# Nanobody substitutions against a Subtercola DhaL domain-containing protein

A phenylalanine on a target helix, touched by both CDR1 and CDR3 of the starting nanobody, was the landmark of this site. The target was a DhaL domain-containing protein from Subtercola, possibly a single domain of it. All structures and binding changes were computed, not measured.

Target sequence: MVVDACTSWQSSLSQDAATFPATQAQAAQSAAGAASSDSVWQPLASDMAELVALAGDTSSEGMAKGQELFTDLSTRCGEIGVTVSAG

Starting nanobody: EVQLLESGGGLVQAGDSLRLSCAASGRTDLIRTMGWFRQAPGKEREFVAAINWSSGSTYYADSVKGRFTISRDNAKNTVYLQMNSLKPEDTAIYYCAALPAFIALPVSREEGYGYWGQGTQVTVSS

Here is the predicted structure of the unmutated complex.
Amino acid sequence: MVVDACTSWQSSLSQDAATFPATQAQAAQSAAGAASSDSVWQPLASDMAELVALAGDTSSEGMAKGQELFTDLSTRCGEIGVTVSAG
Amino acid sequence: EVQLLESGGGLVQAGDSLRLSCAASGRTDLIRTMGWFRQAPGKEREFVAAINWSSGSTYYADSVKGRFTISRDNAKNTVYLQMNSLKPEDTAIYYCAALPAFIALPVSREEGYGYWGQGTQVTVSS
């Protein structure tokens, strides 16, 4: 479910670089599954998938896109009652 | 729009201690890790220490292990670098930096740090 996806994403923010990519990939898969059942979740699923793909992109454009996507993800999870914040 | 402001630098004698502070403001919800880097004259910038914003896990370069301690005050959005047993080779500009929540690079890789302070000078005389 999307609640599980948002909760898993939040838990990844306390993990280190060796661990959190797998946790985030699992959250993205959960969101994609939810989006397959109900297209209202497609924007959240897209945010998560794009962030997973951008995780190694240190260019200025990659950083700006990552901030945009993280902001959108946080807003959408917050709308369903899950706080997503790294700090 | 993460803003980082370092303070606490200065001139000290070898063997002295000094504490650096870095106050974070703005989009601090984006910060996974806070780090300190330093650049001595004529040398490349190097990793010093880092702390995970939420878990409190700490990381140190071998050259400072046992002498420097990084810590965080959650209420103040501030990280500290306690520098003990300072040596002339610790002389450098010290930079506070923040690693975003969406970057999957090790904490020692400066390339992953998307937000930087302006630096504070530490000078250790013999």

Numbering runs sequentially along each chain rather than following an antibody scheme. Initially, binder Leu30 and Ala101 rested against that phenylalanine, Phe70, while binder Asp29 and Ala104 formed backbone hydrogen bonds with target Ala86 and Ala55, respectively. Each step modified the best design so far, called the parent.

## Step 1: Ser54Leu

Ser54Leu in CDR2 was predicted to be beneficial and was kept. Serine had only grazed target Leu13, Ser14 and Ala86, whereas leucine packed against them, probably because its longer, nonpolar side chain suited this largely hydrophobic patch. Binder Asn52 also gained a hydrogen bond to the target's Leu13 backbone, and binder Phe102 reached target Phe70.

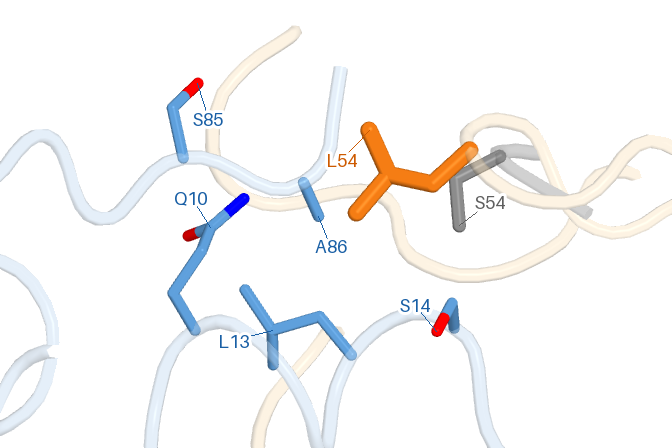
Ser54Leu, with the old side chain gray, the new one orange, and target residues including Leu13, Ser14 and Ala86 blue. The close-ups each come from a single predicted structure, whose polar contacts are dashed; the text counts only contacts that most of the models share.

## Step 2: Phe102Tyr

Phe102Tyr in CDR3 was predicted to be neutral, so the parent stood. Both rings lay against target Leu51, Met63, Gly66, Gln67 and Phe70. Tyrosine added hydrogen bonds to the backbone of Met63 and Gln67, which may only have repaid the cost of stripping water from its hydroxyl.

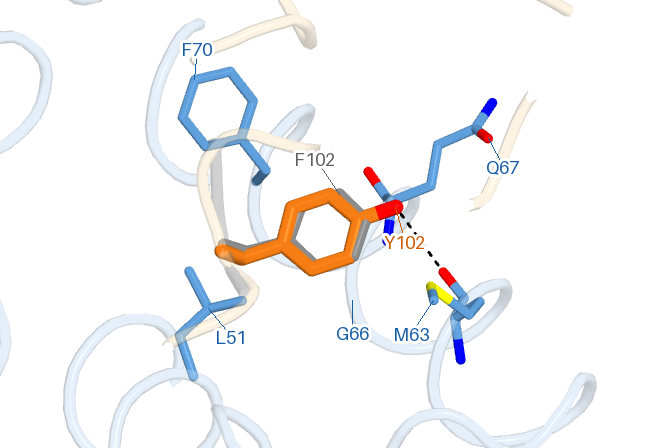
Phe102Tyr among target Leu51, Met63, Gly66, Gln67 and Phe70.

## Step 3: Tyr115Trp

With Tyr115Trp in CDR3, predicted affinity rose, giving a new parent. Tyrosine had hydrogen-bonded to target Gln67, which tryptophan merely brushed, so the contacts did not explain the gain.

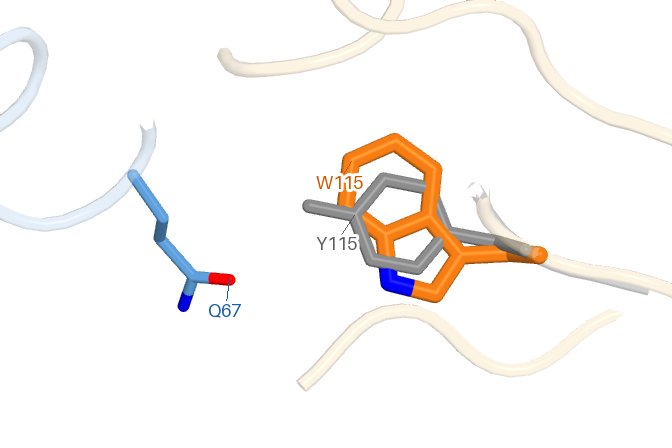
Tyr115Trp beside target Gln67.

## Step 4: Arg32Phe

Arg32Phe in CDR1 was predicted to diminish binding and was dropped. Either side chain packed against target Leu13 and Phe20, but binder Asn52 lost contact with target Ser14. A purely nonpolar ring may have been a poor match for the polar target backbone nearby.

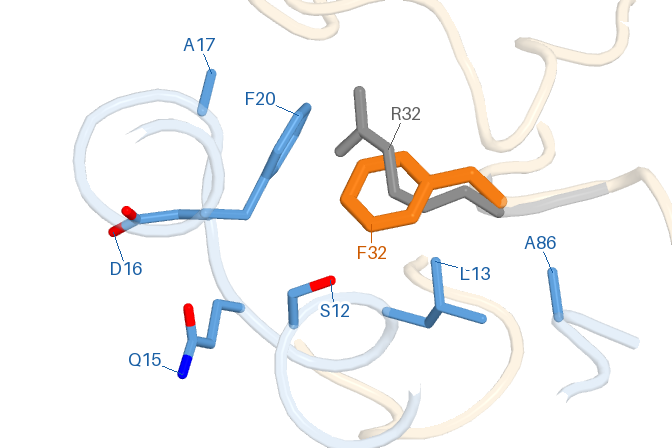
Arg32Phe near target Leu13, Gln15, Ala17 and Phe20.

## Step 5: Phe102Leu, Leu105Ala and Gly112His

Together, Phe102Leu, Leu105Ala and Gly112His were predicted to be strongly deleterious and were discarded. The variant could not be placed reliably on the target. In the parent, Leu105 and Gly112 had only skimmed the surface, making the loss of the well-packed Phe102 ring a plausible but unisolated cause.

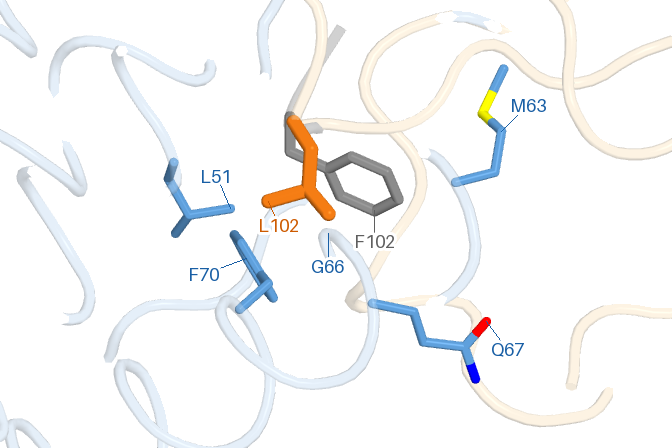
Phe102Leu, overlaid on the parent's pose, with target Leu51, Met63, Gln67 and Phe70.

## Step 6: Asn52Ser

Asn52Ser in CDR2 left predicted affinity about level and was not adopted. Serine made no lasting contact, giving up asparagine's hydrogen bond to the target's Leu13 backbone and its packing against Ser14. Those contacts apparently contributed little in this parent.

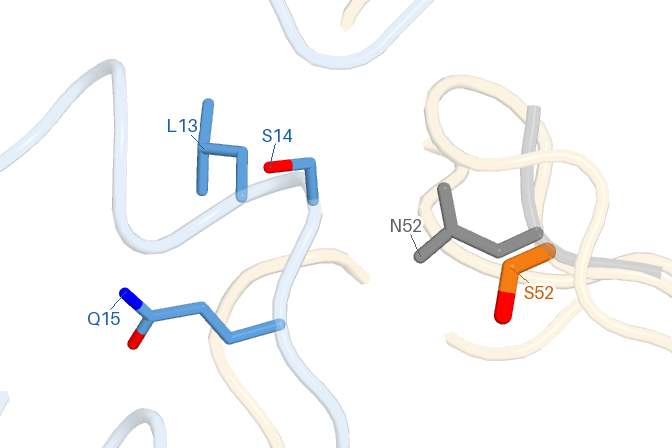
Asn52Ser beside target Leu13, Ser14 and Gln15.

## Step 7: Ile103Met

Ile103Met in CDR3 was predicted to be neutral, and isoleucine stayed. Methionine kept the contact with target Met63 and extended to Gly56 and Thr58. The cost of ordering a flexible side chain may have offset that wider reach.

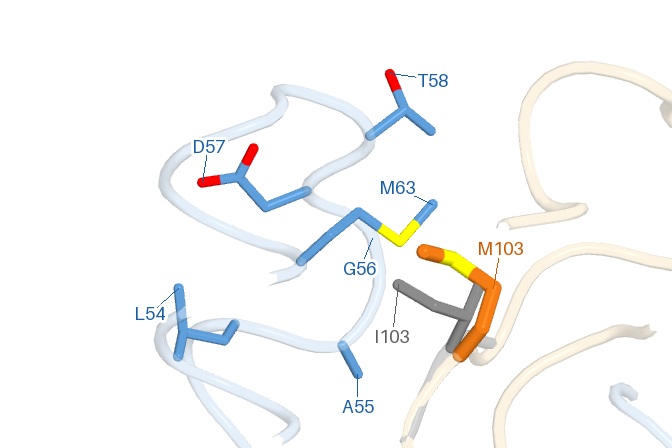
Ile103Met near target Gly56, Thr58 and Met63.

## Step 8: Ala101Phe, Glu111Phe and Trp115Thr

With Ala101Phe, Glu111Phe and Trp115Thr in CDR3, the modelled interaction got much weaker, and the parent was retained. Binder Phe101 reached beyond target Phe70 to Trp9 and Leu13, while binder Phe111 hardly met the target and Thr115 made no stable contact. Binder Asn52, Trp53 and Phe102 lost their respective contacts with target Leu13, Gly87 and Gln67. A bulky ring at 101 may have displaced them, although the substitutions were not separated.

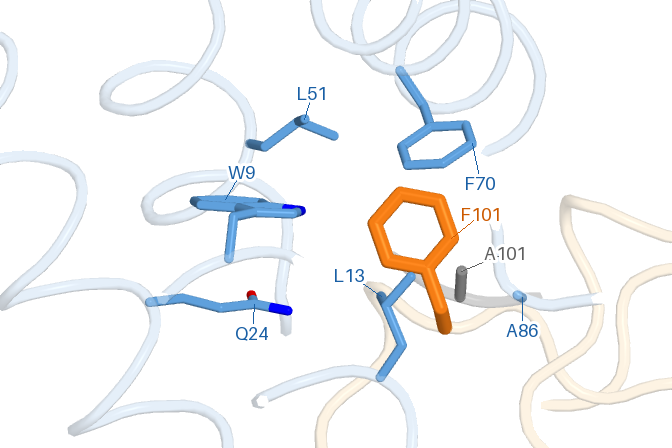
Ala101Phe among target Trp9, Leu13 and Phe70.

## Step 9: Ser55Thr, Ala101Phe and Ala104Leu

Ser55Thr, Ala101Phe and Ala104Leu made predicted affinity fall sharply and were rejected. No dependable pose emerged. In the parent, Ser55 in CDR2 had grazed target Ser14, Ala101 had sat against target Phe70, and Ala104 against target Phe20 and Ala55. Enlarging both alanines may have overcrowded the interface.

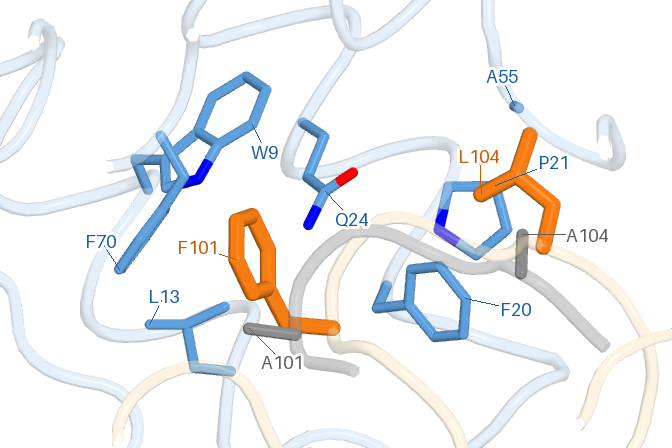
Ala104Leu and Ala101Phe with target Leu13, Phe20, Ala55 and Phe70.

## Step 10: Asp29Ser

Asp29Ser in CDR1 was predicted to be deleterious, so aspartate remained. The backbone hydrogen bond with target Ala86 survived, leaving the loss unexplained by the contacts.

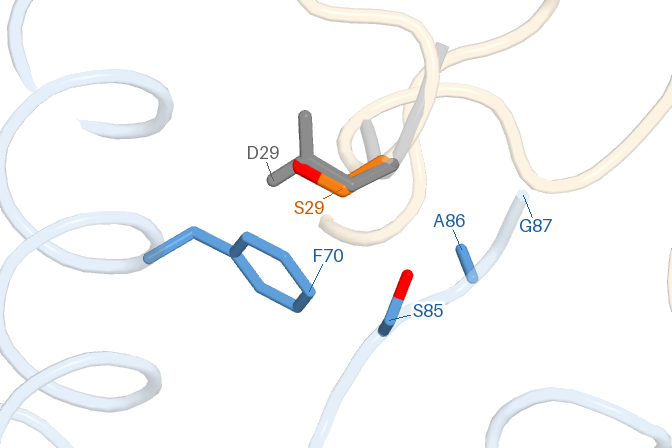
Asp29Ser beside target Ser85, Ala86 and Gly87.

## Step 11: Arg32His, Ala101Pro and Ala104Gly

Arg32His, Ala101Pro and Ala104Gly were jointly predicted to boost binding and were carried forward. Histidine kept arginine's packing against target Leu13 and Phe20, added Ala17, and hydrogen-bonded to the backbone of Leu13 and Gln15. Proline stayed against target Phe70, touched Ala86 and bonded through its backbone to Gln24. Glycine gave up alanine's packing but held the backbone bond with target Ala55.

Binder Asp29, Asn52 and Tyr59 gained hydrogen bonds to target Gly87, Gln15 and Asp16, respectively, while binder Asn52 and Leu54 stopped packing against target Ser14. Compact residues may have let the loops settle more snugly, but no single substitution could be credited.

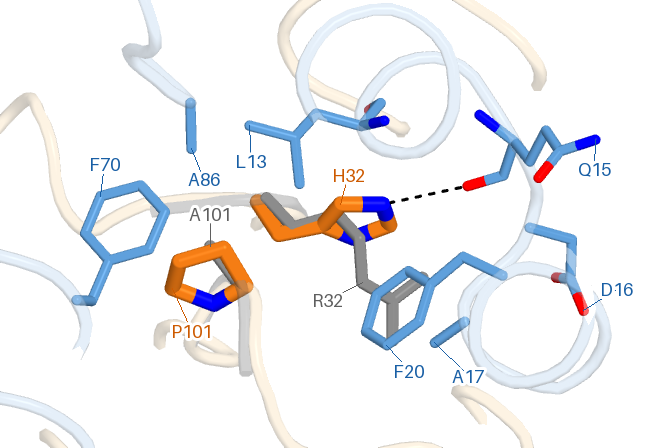
Arg32His and Ala101Pro with target Leu13, Gln15, Phe20, Phe70 and Ala86.

## Step 12: Arg27His, Leu54Phe and Ser55His

Arg27His, Leu54Phe and Ser55His were predicted to diminish binding greatly and were set aside. In CDR1, His27 lost arginine's hydrogen bond to target Thr71, perhaps for lack of reach. Binder Phe54 kept target Leu13 but lost Ala86, and the recent bonds from binder Asp29 to target Gly87 and binder Asn52 to target Gln15 disappeared. A new hydrogen bond from binder His55 to the target's Ser14 backbone evidently did not compensate.

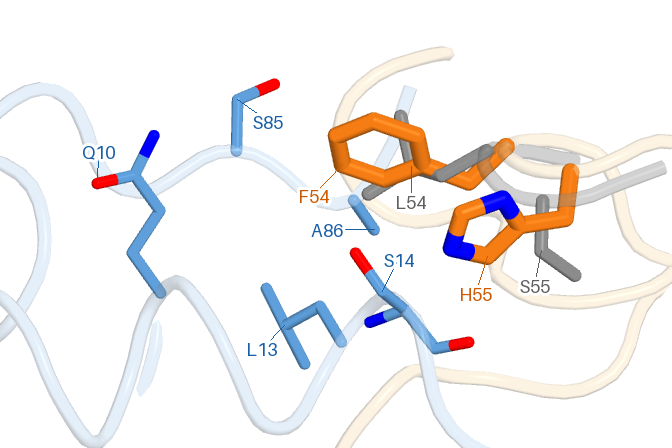
Leu54Phe and Ser55His near target Leu13, Ser14 and Ala86.

## Step 13: His32Tyr

With His32Tyr, the modelled interaction got weaker, and histidine was retained. Tyrosine still packed against target Leu13 and Phe20 and bonded to the Gln15 backbone, but traded the Leu13 hydrogen bond for one to Ala17. Binder Asn52 lost its bond to target Gln15, and binder Tyr59 its hold on target Asp16, suggesting that the larger ring disturbed CDR2.

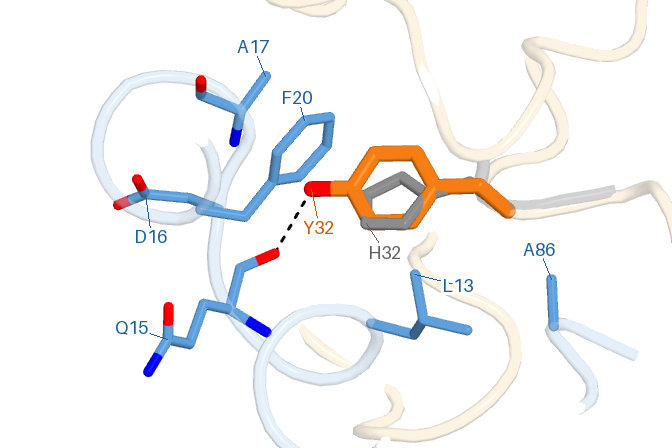
His32Tyr among target Leu13, Gln15, Ala17 and Phe20.

## Step 14: Ile31Asn, Trp53Tyr and Leu105Phe

Ile31Asn, Trp53Tyr and Leu105Phe, one in each CDR, were predicted to be severely deleterious and were not kept. The variant's pose was too uncertain to explain why. In the parent, Trp53 had rested on target Gly87, Ile31 had brushed target Ala86 and Gly87, and Leu105 had skimmed target Ala17, Ala18 and Thr58.

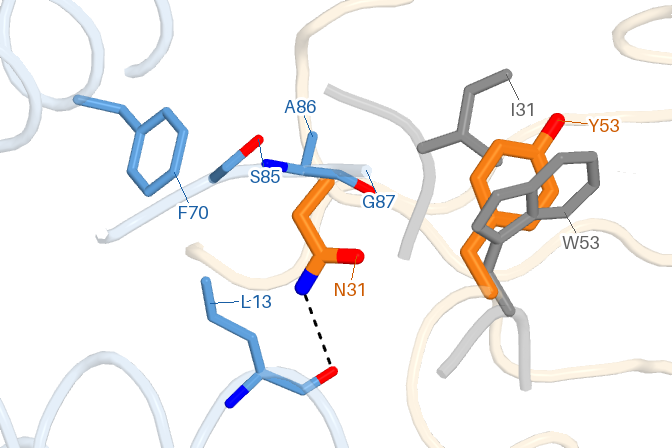
Ile31Asn and Trp53Tyr near target Ala86 and Gly87.

## Step 15: Trp53Tyr, Tyr59Asn and Trp115Gln

With Trp53Tyr, Tyr59Asn and Trp115Gln, predicted affinity rose, and the variant became the parent. Binder Tyr53 only grazed target Ala86 and Gly87, Asn59 gave up tyrosine's hydrogen bond and packing with target Asp16, and Gln115 lost the packing that tryptophan had by then made with target Gln67. Binder Asp29 also lost its bond to target Gly87. These thinner contacts did not explain the gain, but the result suggested that Trp53Tyr alone had not caused the preceding loss.

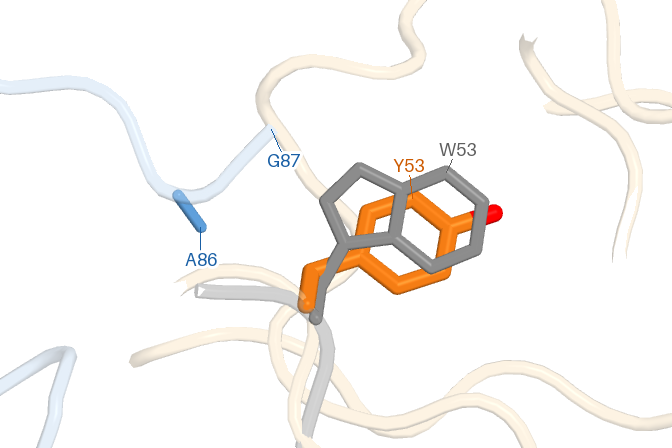
Trp53Tyr beside target Ala86 and Gly87.

## Step 16: Pro101Val, Gly104Ala and Leu105Ile

Pro101Val, Gly104Ala and Leu105Ile made the modelled interaction far weaker, so the parent stood. Valine kept target Leu13 and Phe70 but lost proline's contact with Ala86 and its backbone bond to Gln24. Alanine restored packing against target Phe20 and Ala55, isoleucine met target Thr58, and CDR2 regained contacts with target Ser14. However, binder His32 lost its bond to target Leu13 and its packing with Ala17, and binder Asn52 its bond to target Gln15. The added packing may have come at the expense of these hydrogen bonds.

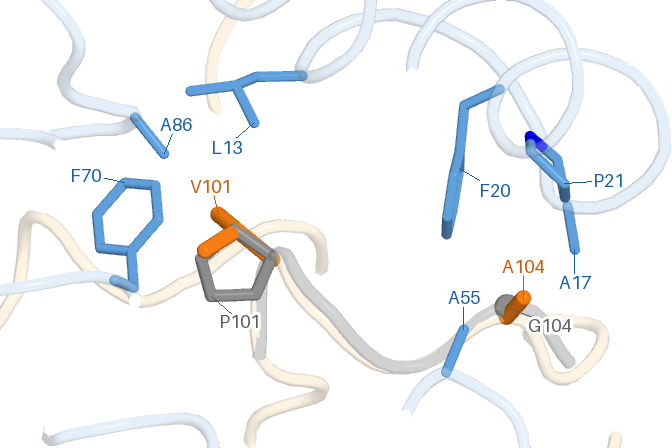
Pro101Val and Gly104Ala with target Leu13, Phe20, Ala55, Phe70 and Ala86.

## The resulting design and what the target favored

The best design came from step 15 and was predicted to bind far better than the start, with a confidently modelled interface. It carried Arg32His, Trp53Tyr, Ser54Leu, Tyr59Asn, Ala101Pro, Ala104Gly and Tyr115Gln.

Final nanobody: EVQLLESGGGLVQAGDSLRLSCAASGRTDLIHTMGWFRQAPGKEREFVAAINYLSGSTNYADSVKGRFTISRDNAKNTVYLQMNSLKPEDTAIYYCAALPPFIGLPVSREEGYGQWGQGTQVTVSS

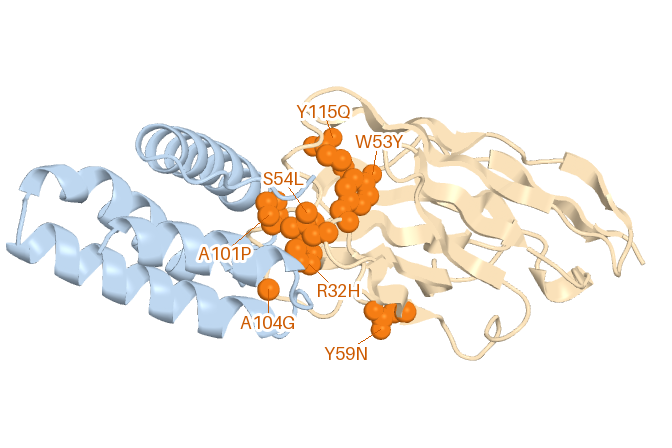
The final complex, with the target pale blue, the binder pale orange, and side chains that differ from the start as orange spheres.

The predictions favored close-fitting hydrophobic contacts: leucine at binder position 54 against target Leu13 and Ala86, and phenylalanine or tyrosine at 102 along the target helix from Met63 to Phe70. As a set, they favored binder His32, Pro101 and Gly104, compact residues that hydrogen-bonded to the target's Leu13 and Gln15, Gln24, and Ala55, respectively. They also preferred aspartate to serine at binder position 29, and the best design kept Arg27 against target Thr71 and Leu30 against target Gln67 and Phe70. Binder positions 52, 103 and 115 tolerated change.

The predictions disfavored phenylalanine or tyrosine at binder position 32, along with combinations that put phenylalanine or valine at 101, leucine at 102 or 104, or phenylalanine at 54. Extra contacts alone were a poor guide to predicted affinity, especially when neighboring hydrogen bonds to the target backbone were lost with them.